# Mutating a minibinder against a Brevundimonas DnaA-domain protein

The surface this binder covers is one face of a long helix near the target's C-terminus, where leucines, isoleucines and alanines run between charged and polar side chains. The target is the chromosomal replication initiator DnaA C-terminal domain-containing protein from Brevundimonas, and the sequence may represent just one domain. Every structure and binding outcome here is computed; none is measured.

Target sequence: MTSPNRITGRAVVEFVAMRFDVSLNDLIGPRRNRKPTRARQFAMFAMKTLCPHLSYPAIGRVLGGRDHTTILHGCRKIEELIAAGEFADDVRRLSEWFDRESLAAQIVDAEQRLESLRTIQKHLTLVSA

Starting binder: MSLSEREKELLDKAIEMTELEIKFDKLILGVPDTEVIKERYKEFQEAEAAGDAEKMKEIYEKFKAEQEQ

A model of the two together, with the target as the first chain:
Amino acid sequence: MTSPNRITGRAVVEFVAMRFDVSLNDLIGPRRNRKPTRARQFAMFAMKTLCPHLSYPAIGRVLGGRDHTTILHGCRKIEELIAAGEFADDVRRLSEWFDRESLAAQIVDAEQRLESLRTIQKHLTLVSA
Amino acid sequence: MSLSEREKELLDKAIEMTELEIKFDKLILGVPDTEVIKERYKEFQEAEAAGDAEKMKEIYEKFKAEQEQ
């Protein structure tokens, strides 16, 4: 595969850092960084939602080696806050951002398919000539 | 129609539909994601699922003309 077709955990964390105005290092670095707890928990939730190929331990590794029970707790906390009416705009922006990334990836895949089809067409023309 | 001619016809259609998909998706990517745009995308996807290259082209040309105004 020359291009990834799935949303990576890193891409999600980068979006969350931008959205919540925290440094990437504060999200990924050692858990003792105190300030961005909600941003980090939102990143756990976002990866759980957008990256079904990542297990809780894998999400933990993306976030600086955090334990899977920390990921489970963080996801549950954010889900609770969303149910209480918080983060609605953040969830919407997350979805919008990665719909565009998915579309960009679809274009790359379609261009590769087109190249393959044109190669077959060229061979059929050469054989017929 | 011979099998070789049918295979060539199917290949030409697949190429045309793939070219339209790329053109339409690039046009969509270049505009804000509004409810109108979501509707246009849904219409295009329905035509693509039906294998209706003529309809795909109609939707693309209409949308392209709207963006140039």

The binder has 69 residues, so any higher number below belongs to the target. Its first helix lies along the site, from L11 near target Q121 to L29 near target R100. A loop follows, then a second helix that contributes Y41. Each step mutates the current lead, initially this starting design, and is compared with it.

## Step 1: I28E and L29D

The I28E/L29D variant is predicted to bind the target far less avidly than the current lead. Near the end of the first helix, I28 and L29 both rest against target L103, and L29 also reaches R100 and A104. The variant cannot be placed reliably. Two carboxylates are probably a poor cover for this largely nonpolar patch, even with an arginine nearby.

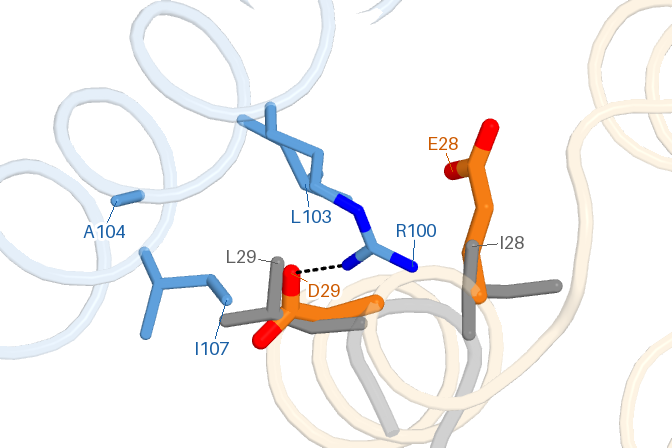
I28E and L29D near target R100, L103, A104 and I107, with old side chains gray, new ones orange and target residues blue. Dashes in these pictures mark polar contacts in a single prediction; a bond that most other predictions lack is treated as absent in the text.

## Step 2: L11W and A14L

For L11W with A14L, predicted binding is lower. W11 keeps the leucine's contacts with L117, I120 and Q121, adds L124 and hydrogen-bonds to the L117 backbone. L14 meets L117 as the alanine does. Farther along, L29 gains I107 while T18 loses A110. The added bulk may shift the helix, but the contacts do not clearly explain the loss.

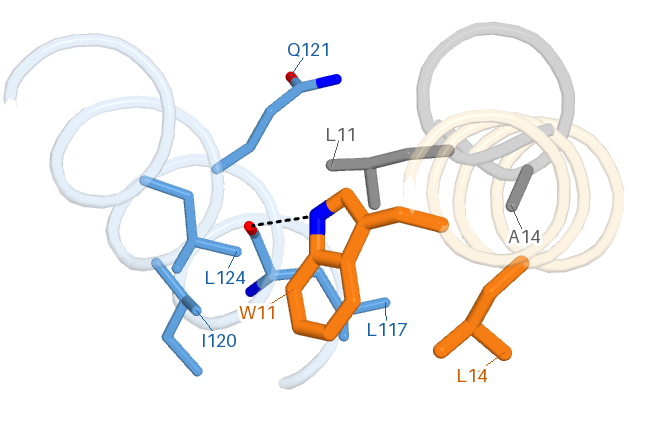
L11W and A14L beside target L117, I120, Q121 and L124.

## Step 3: L11Y and D12Y

Model output for L11Y with D12Y: severely impaired binding. The mutations replace a leucine nestled against L117 and I120 and an aspartate hydrogen-bonded to Q121. No dependable complex emerges, perhaps because two adjacent rings are hard to accommodate here.

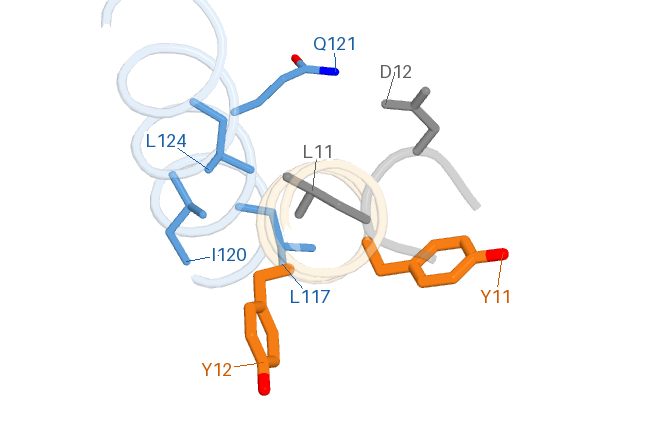
L11Y and D12Y, overlaid on the earlier pose, with target L117, I120, Q121 and L124.

## Step 4: E19L and K26P

According to the structural model, E19L with K26P greatly decreases binding. In the lead, E19 touches L114 and forms a salt bridge with R118, while K26 touches I107 and pairs with E111. Neither replacement can form a salt bridge, and proline tends to disrupt a helix. The variant's position on the target is uncertain.

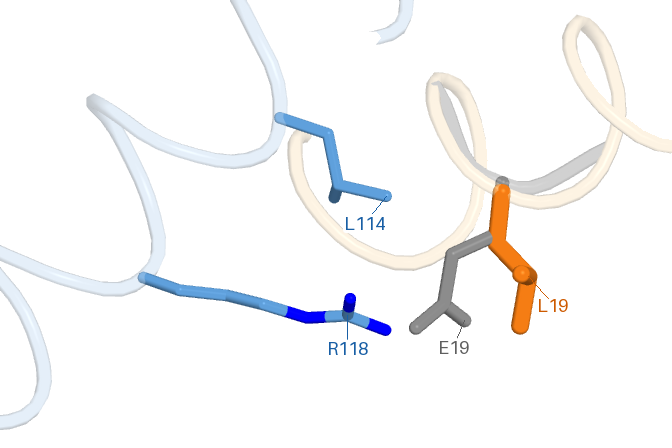
E19L, overlaid on the earlier pose, with target L114 and R118.

## Step 5: L11F, D12E, I22K and K26L

Here's my read on L11F, D12E, I22K and K26L together: probably a large loss in predicted affinity. I22 normally sits against A110, E111 and L114, so lysine brings a charge into the middle of the interface. L26 cannot pair with E111, and the other two mutations enlarge the side chains facing Q121. With four changes and no trustworthy pose, the cause stays open.

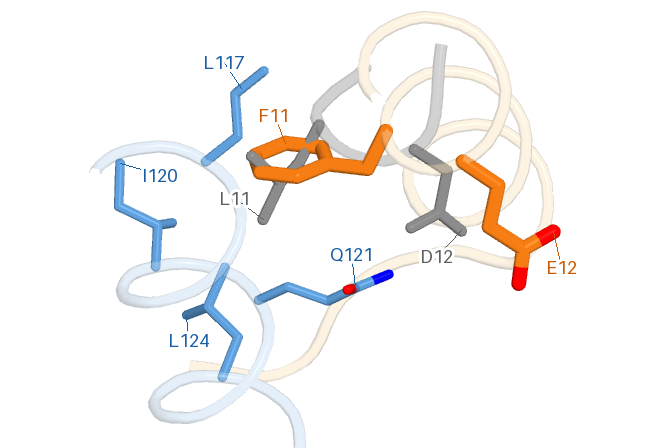
L11F and D12E next to target L117, I120, Q121 and L124.

## Step 6: I15Q and Y41S

The I15Q/Y41S variant is predicted to bind less avidly than the current lead. I15 lies against L117 and Q121, and Y41 touches L103 while hydrogen-bonding to Q106. The variant has no well-defined placement; both substitutions give up hydrophobic surface, a plausible cost.

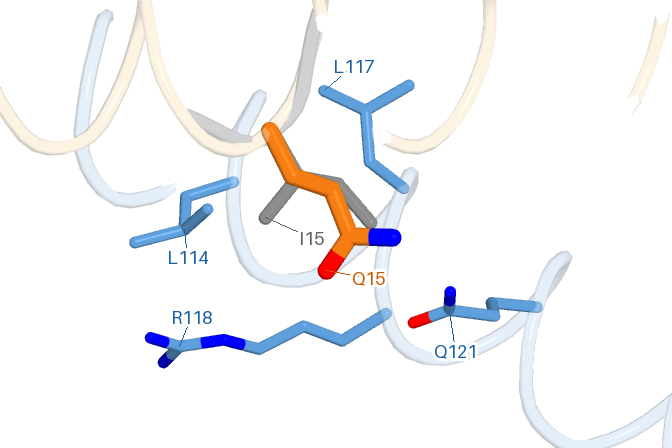
I15Q among target L114, L117, R118 and Q121.

## Step 7: L11V and I37L

For L11V with I37L, predicted binding is much higher. The shorter V11 keeps I120 and Q121 and trades L117 for L124. Position 37, in the second helix, has no consistent target contact before or after, and Y41 loses its L103 contact and Q106 hydrogen bond. These changes do not account for so large a gain, and neither mutation can be credited alone. Both enter the current lead.

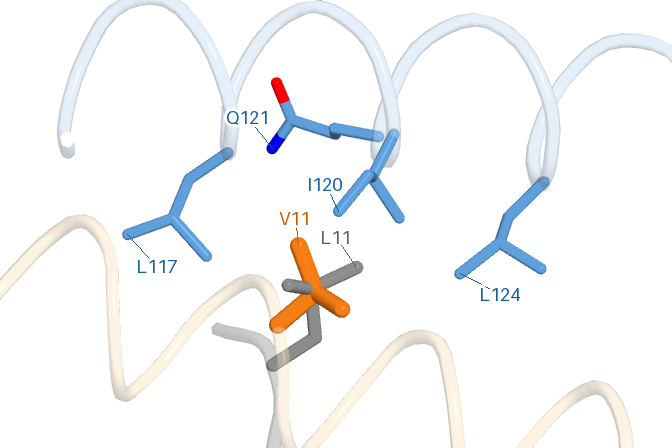
L11V facing target L117, I120, Q121 and L124.

## Step 8: I15Y and I22F

Model output for I15Y with I22F: sharply impaired binding. In the current lead, I15 touches L114, L117, R118 and Q121, and I22 meets L114 from the other side. The aromatic variant finds no convincing pose, suggesting that shape matters here as well as hydrophobicity.

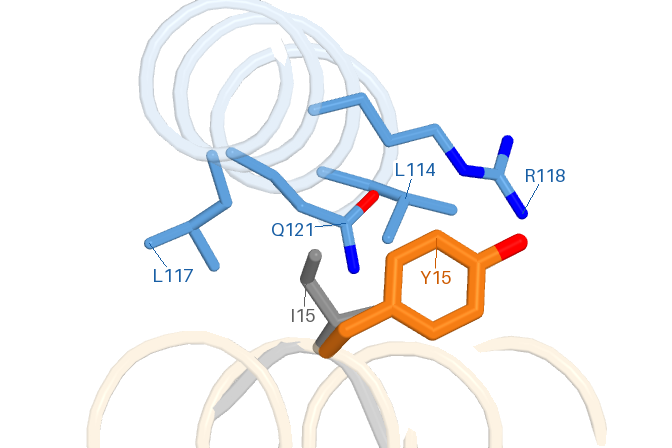
I15Y, overlaid on the earlier pose, with target L114, L117, R118 and Q121.

## Step 9: E7Q and L29F

According to the structural model, E7Q with L29F strongly decreases binding. Early in the first helix, E7 leans on L124, which Q7 only grazes. F29 keeps the backbone hydrogen bond to R100 and the L103 contact, but exchanges packing against R100 for A104. Such modest shifts leave the size of the drop unexplained.

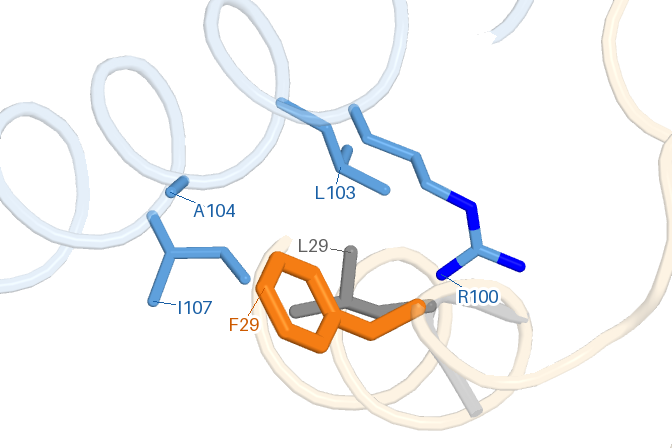
L29F near target R100, L103, A104 and I107.

## Step 10: D12Y and I28V

Here's my read on D12Y with I28V: probably a major loss in computed affinity. Y12 merely brushes Q121, losing the aspartate's hydrogen bond. V28 still touches L103 and gains a backbone hydrogen bond to R100, and binder D33 no longer sits near the like-charged D99. The missing Q121 bond is a plausible cost, although the smaller valine may contribute.

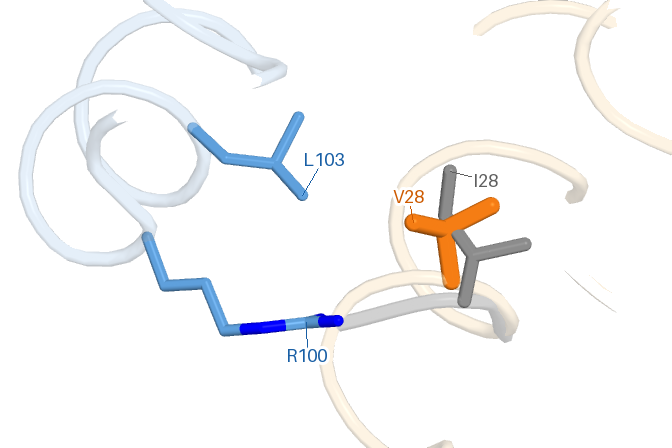
I28V with target R100 and L103, the old binder overlaid on the new pose.

## Step 11: I15V and I22E

The I15V/I22E variant is expected to bind much less avidly than the current lead. V15 retains only L117, while E22 loses L114 and puts its negative charge beside E111. Salt bridges appear from E21 to R92 and from D25 to R93, hinting that the binder shifts. Both mutated positions let go of L114, which probably costs more than these bridges return.

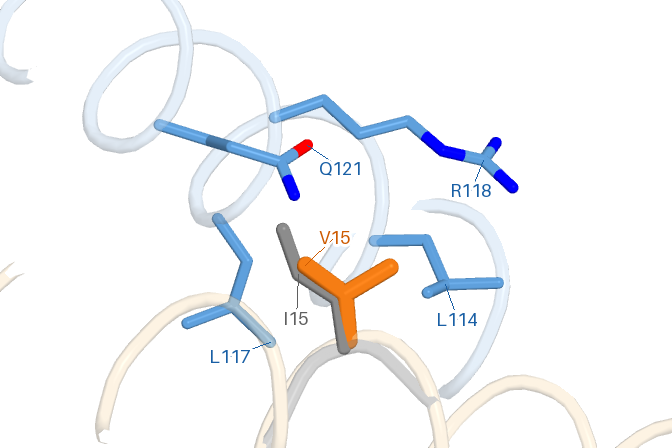
I15V with target L114, L117, R118 and Q121, the old binder overlaid on the new pose.

## Step 12: E19D and V31F

For E19D with V31F, predicted binding is steady. The shorter D19 hardly reaches L114 or R118 and loses the salt bridge, so that bridge seems dispensable in this pairing. In the loop, F31 keeps the hydrogen bond to R100, which uses the backbone and needs no particular side chain. Neither mutation is carried forward.

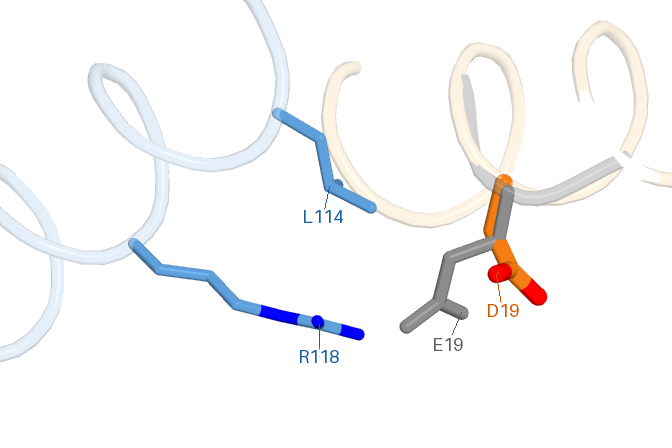
E19D opposite target L114 and R118.

## Step 13: D12S and E19P

Model output for D12S with E19P: impaired binding. S12 loses the hydrogen bond to Q121. P19 still touches L114 but cannot pair with R118, and I22 slips off L114. Since step 12 tolerates losing the salt bridge, a proline-distorted helix or the missing Q121 bond is the likelier explanation.

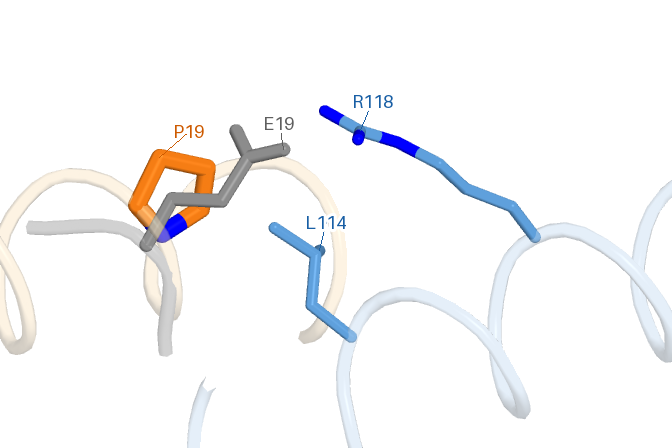
E19P with target L114 and R118, the old binder overlaid on the new pose.

## Step 14: E19G and I28Y

According to the structural model, E19G with I28Y decreases binding substantially. Glycine removes the side chain that meets L114 and R118 and may loosen the helix, while tyrosine puts a large ring where isoleucine rests on L103. The pose is too uncertain to show which matters more.

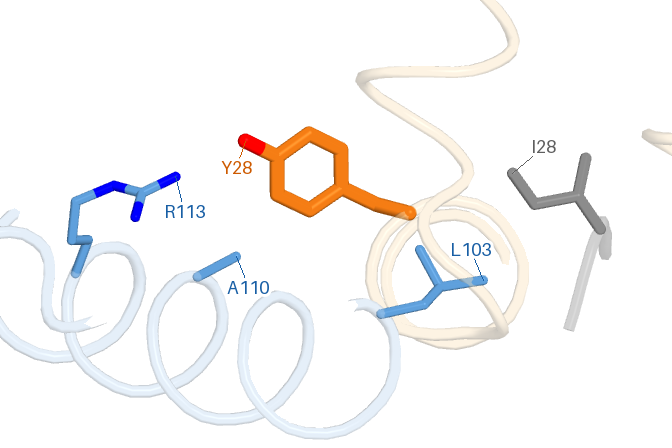
I28Y, overlaid on the earlier pose, with target L103, A110 and R113.

## Step 15: K8N, I28K, L29D and G30P

Here's my read on K8N, I28K, L29D and G30P: probably a steep loss in modelled affinity. K8 only skims L124 and T125, as G30 does R100, whereas I28 and L29 cover L103. No reliable arrangement is found. As in step 1, charging both is a likely problem, and proline may also disturb the helix end.

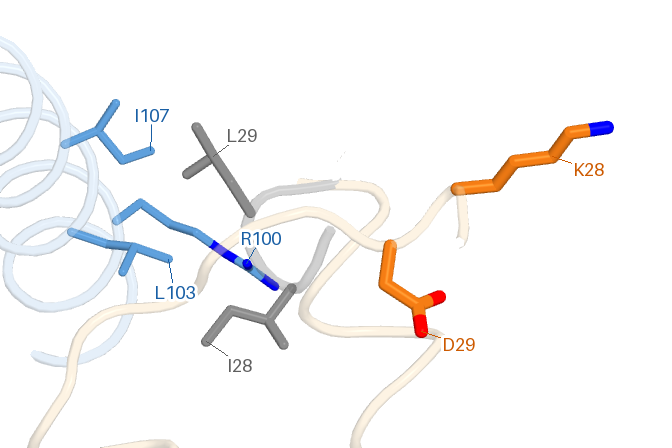
I28K and L29D, overlaid on the earlier pose, with target R100, L103 and I107.

## Step 16: I15N and Y41F

The I15N/Y41F variant is predicted to bind far less avidly than the current lead, and its placement is unresolved. Y41 has only marginal contact with Q106 in this lead, so losing its hydroxyl looks minor. Suspicion falls on the small, polar N15, a poor match for L114 and L117.

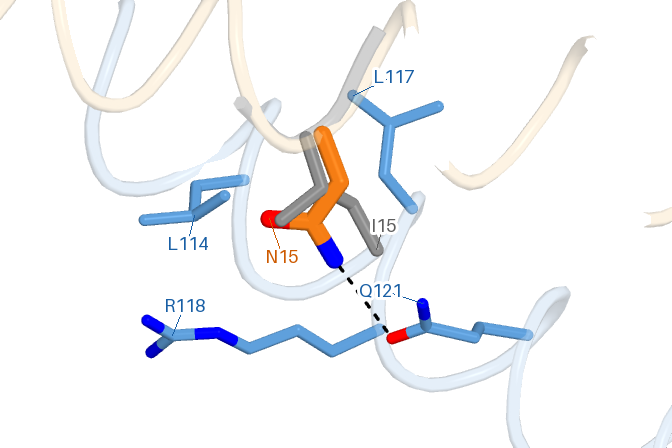
I15N among target L114, L117, R118 and Q121.

## Step 17: E19R and I22V

For E19R with I22V, predicted binding is much lower. R19 still touches L114 but now faces R118 with a like charge. V22, one carbon shorter than isoleucine, keeps A110 and E111 and loses L114. Repulsion and thinner packing could both contribute.

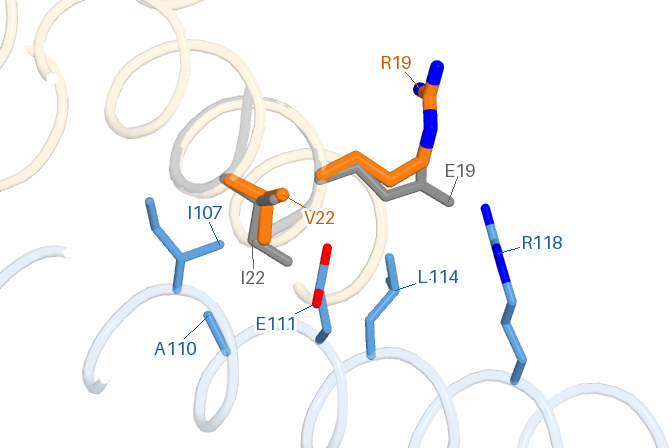
E19R and I22V with target I107, A110, E111, L114 and R118, the old binder overlaid on the new pose.

## Step 18: V11L, M17E, D25G and A50G

Model output for V11L, M17E, D25G and A50G: improved binding. Restoring L11 recovers L117 in place of L124. G25 gives up the aspartate's Q106 hydrogen bond and most of its contact with L103 and I107. Positions 17 and 50 make no lasting target contact in either form.

Elsewhere, E21 gains A110 and L29 gains A104 and I107, while I15 loses R118 and D33 moves away from D99. Removing a carboxylate from a hydrophobic patch may let the helix settle closer, though no mutation is tested alone. All four pass into the current lead.

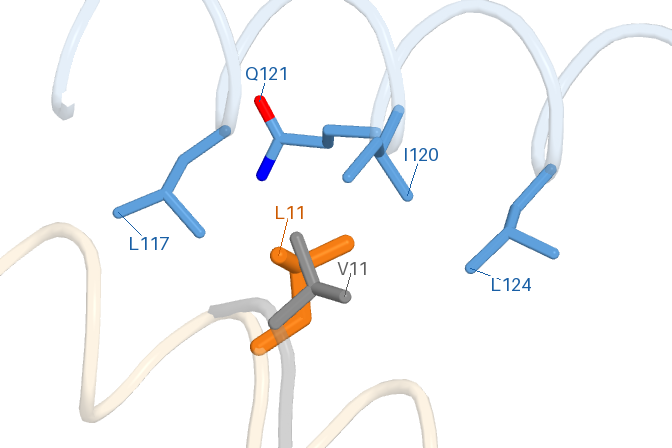
V11L facing target L117, I120, Q121 and L124.

## Step 19: T34G and A47L

According to the structural model, T34G with A47L increases binding. At the start of the second helix, T34 touches E96 and hydrogen-bonds to R100; G34 scarcely meets either. Position 47 has no persistent target contact as alanine or leucine.

Hydrogen bonds appear from K38 to S95 and from E21 to Q106, and Y41 gains S102 as L37 leaves L103. The second helix may be repositioning, through either mutation or both. The pair is kept.

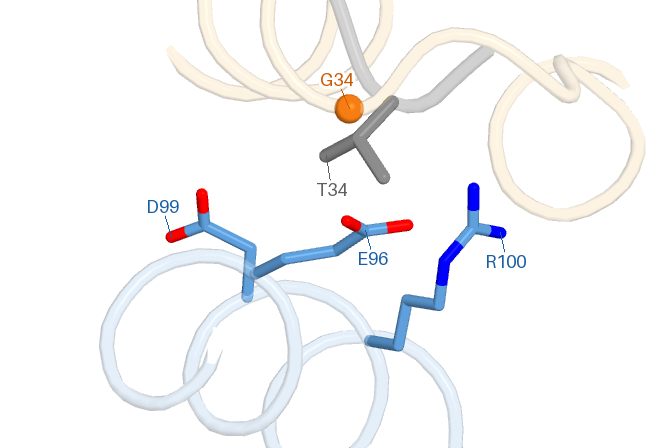
T34G near target E96, D99 and R100.

## The resulting design

The step 19 variant is the best overall, with a confidently modelled interface and predicted binding far above the start. It carries M17E, D25G, T34G, I37L, A47L and A50G, with position 11 back at leucine.

Final binder: MSLSEREKELLDKAIEETELEIKFGKLILGVPDGEVLKERYKEFQELEAGGDAEKMKEIYEKFKAEQEQ

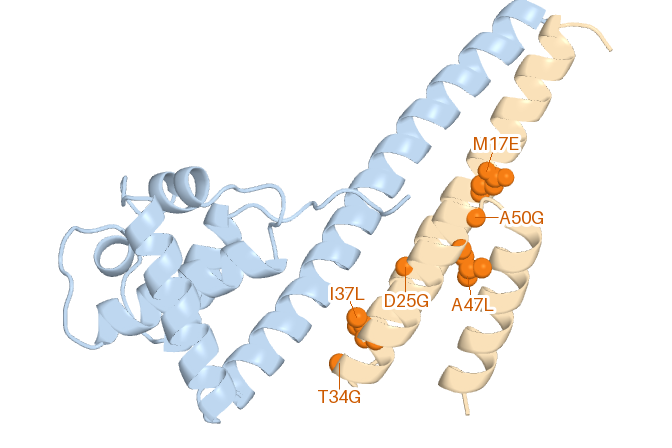
The whole final complex, with the target pale blue, the binder pale orange and side chains that differ from the start as orange spheres.

## What this target wants from a binder

The predictions favor a row of medium-sized aliphatic side chains along the first helix: leucine or valine at 11 against I120, isoleucines at 15 and 22 flanking L114, and I28 and L29 over L103. Because mutations always come in groups, these single-position preferences are inferences.

Around that row, the favored design pairs D12 with Q121, E21 with R113, K26 with E111 and E19 with R118, though aspartate appears tolerated at 19. The loop holds R100 through its backbone. The second helix adds K38 against S95 and D99, F44 against L103, and hydrogen bonds from Y41 and E48 to Q106. Glycines at 25 and 34 accompany predicted gains despite making less contact themselves.

The predictions argue against aromatic rings at 11, 12, 15, 22, 28 and 29, polar or charged replacements in the aliphatic row, and shortening its isoleucines to valine. They also disfavor a positive charge opposite R118 and proline within the first helix.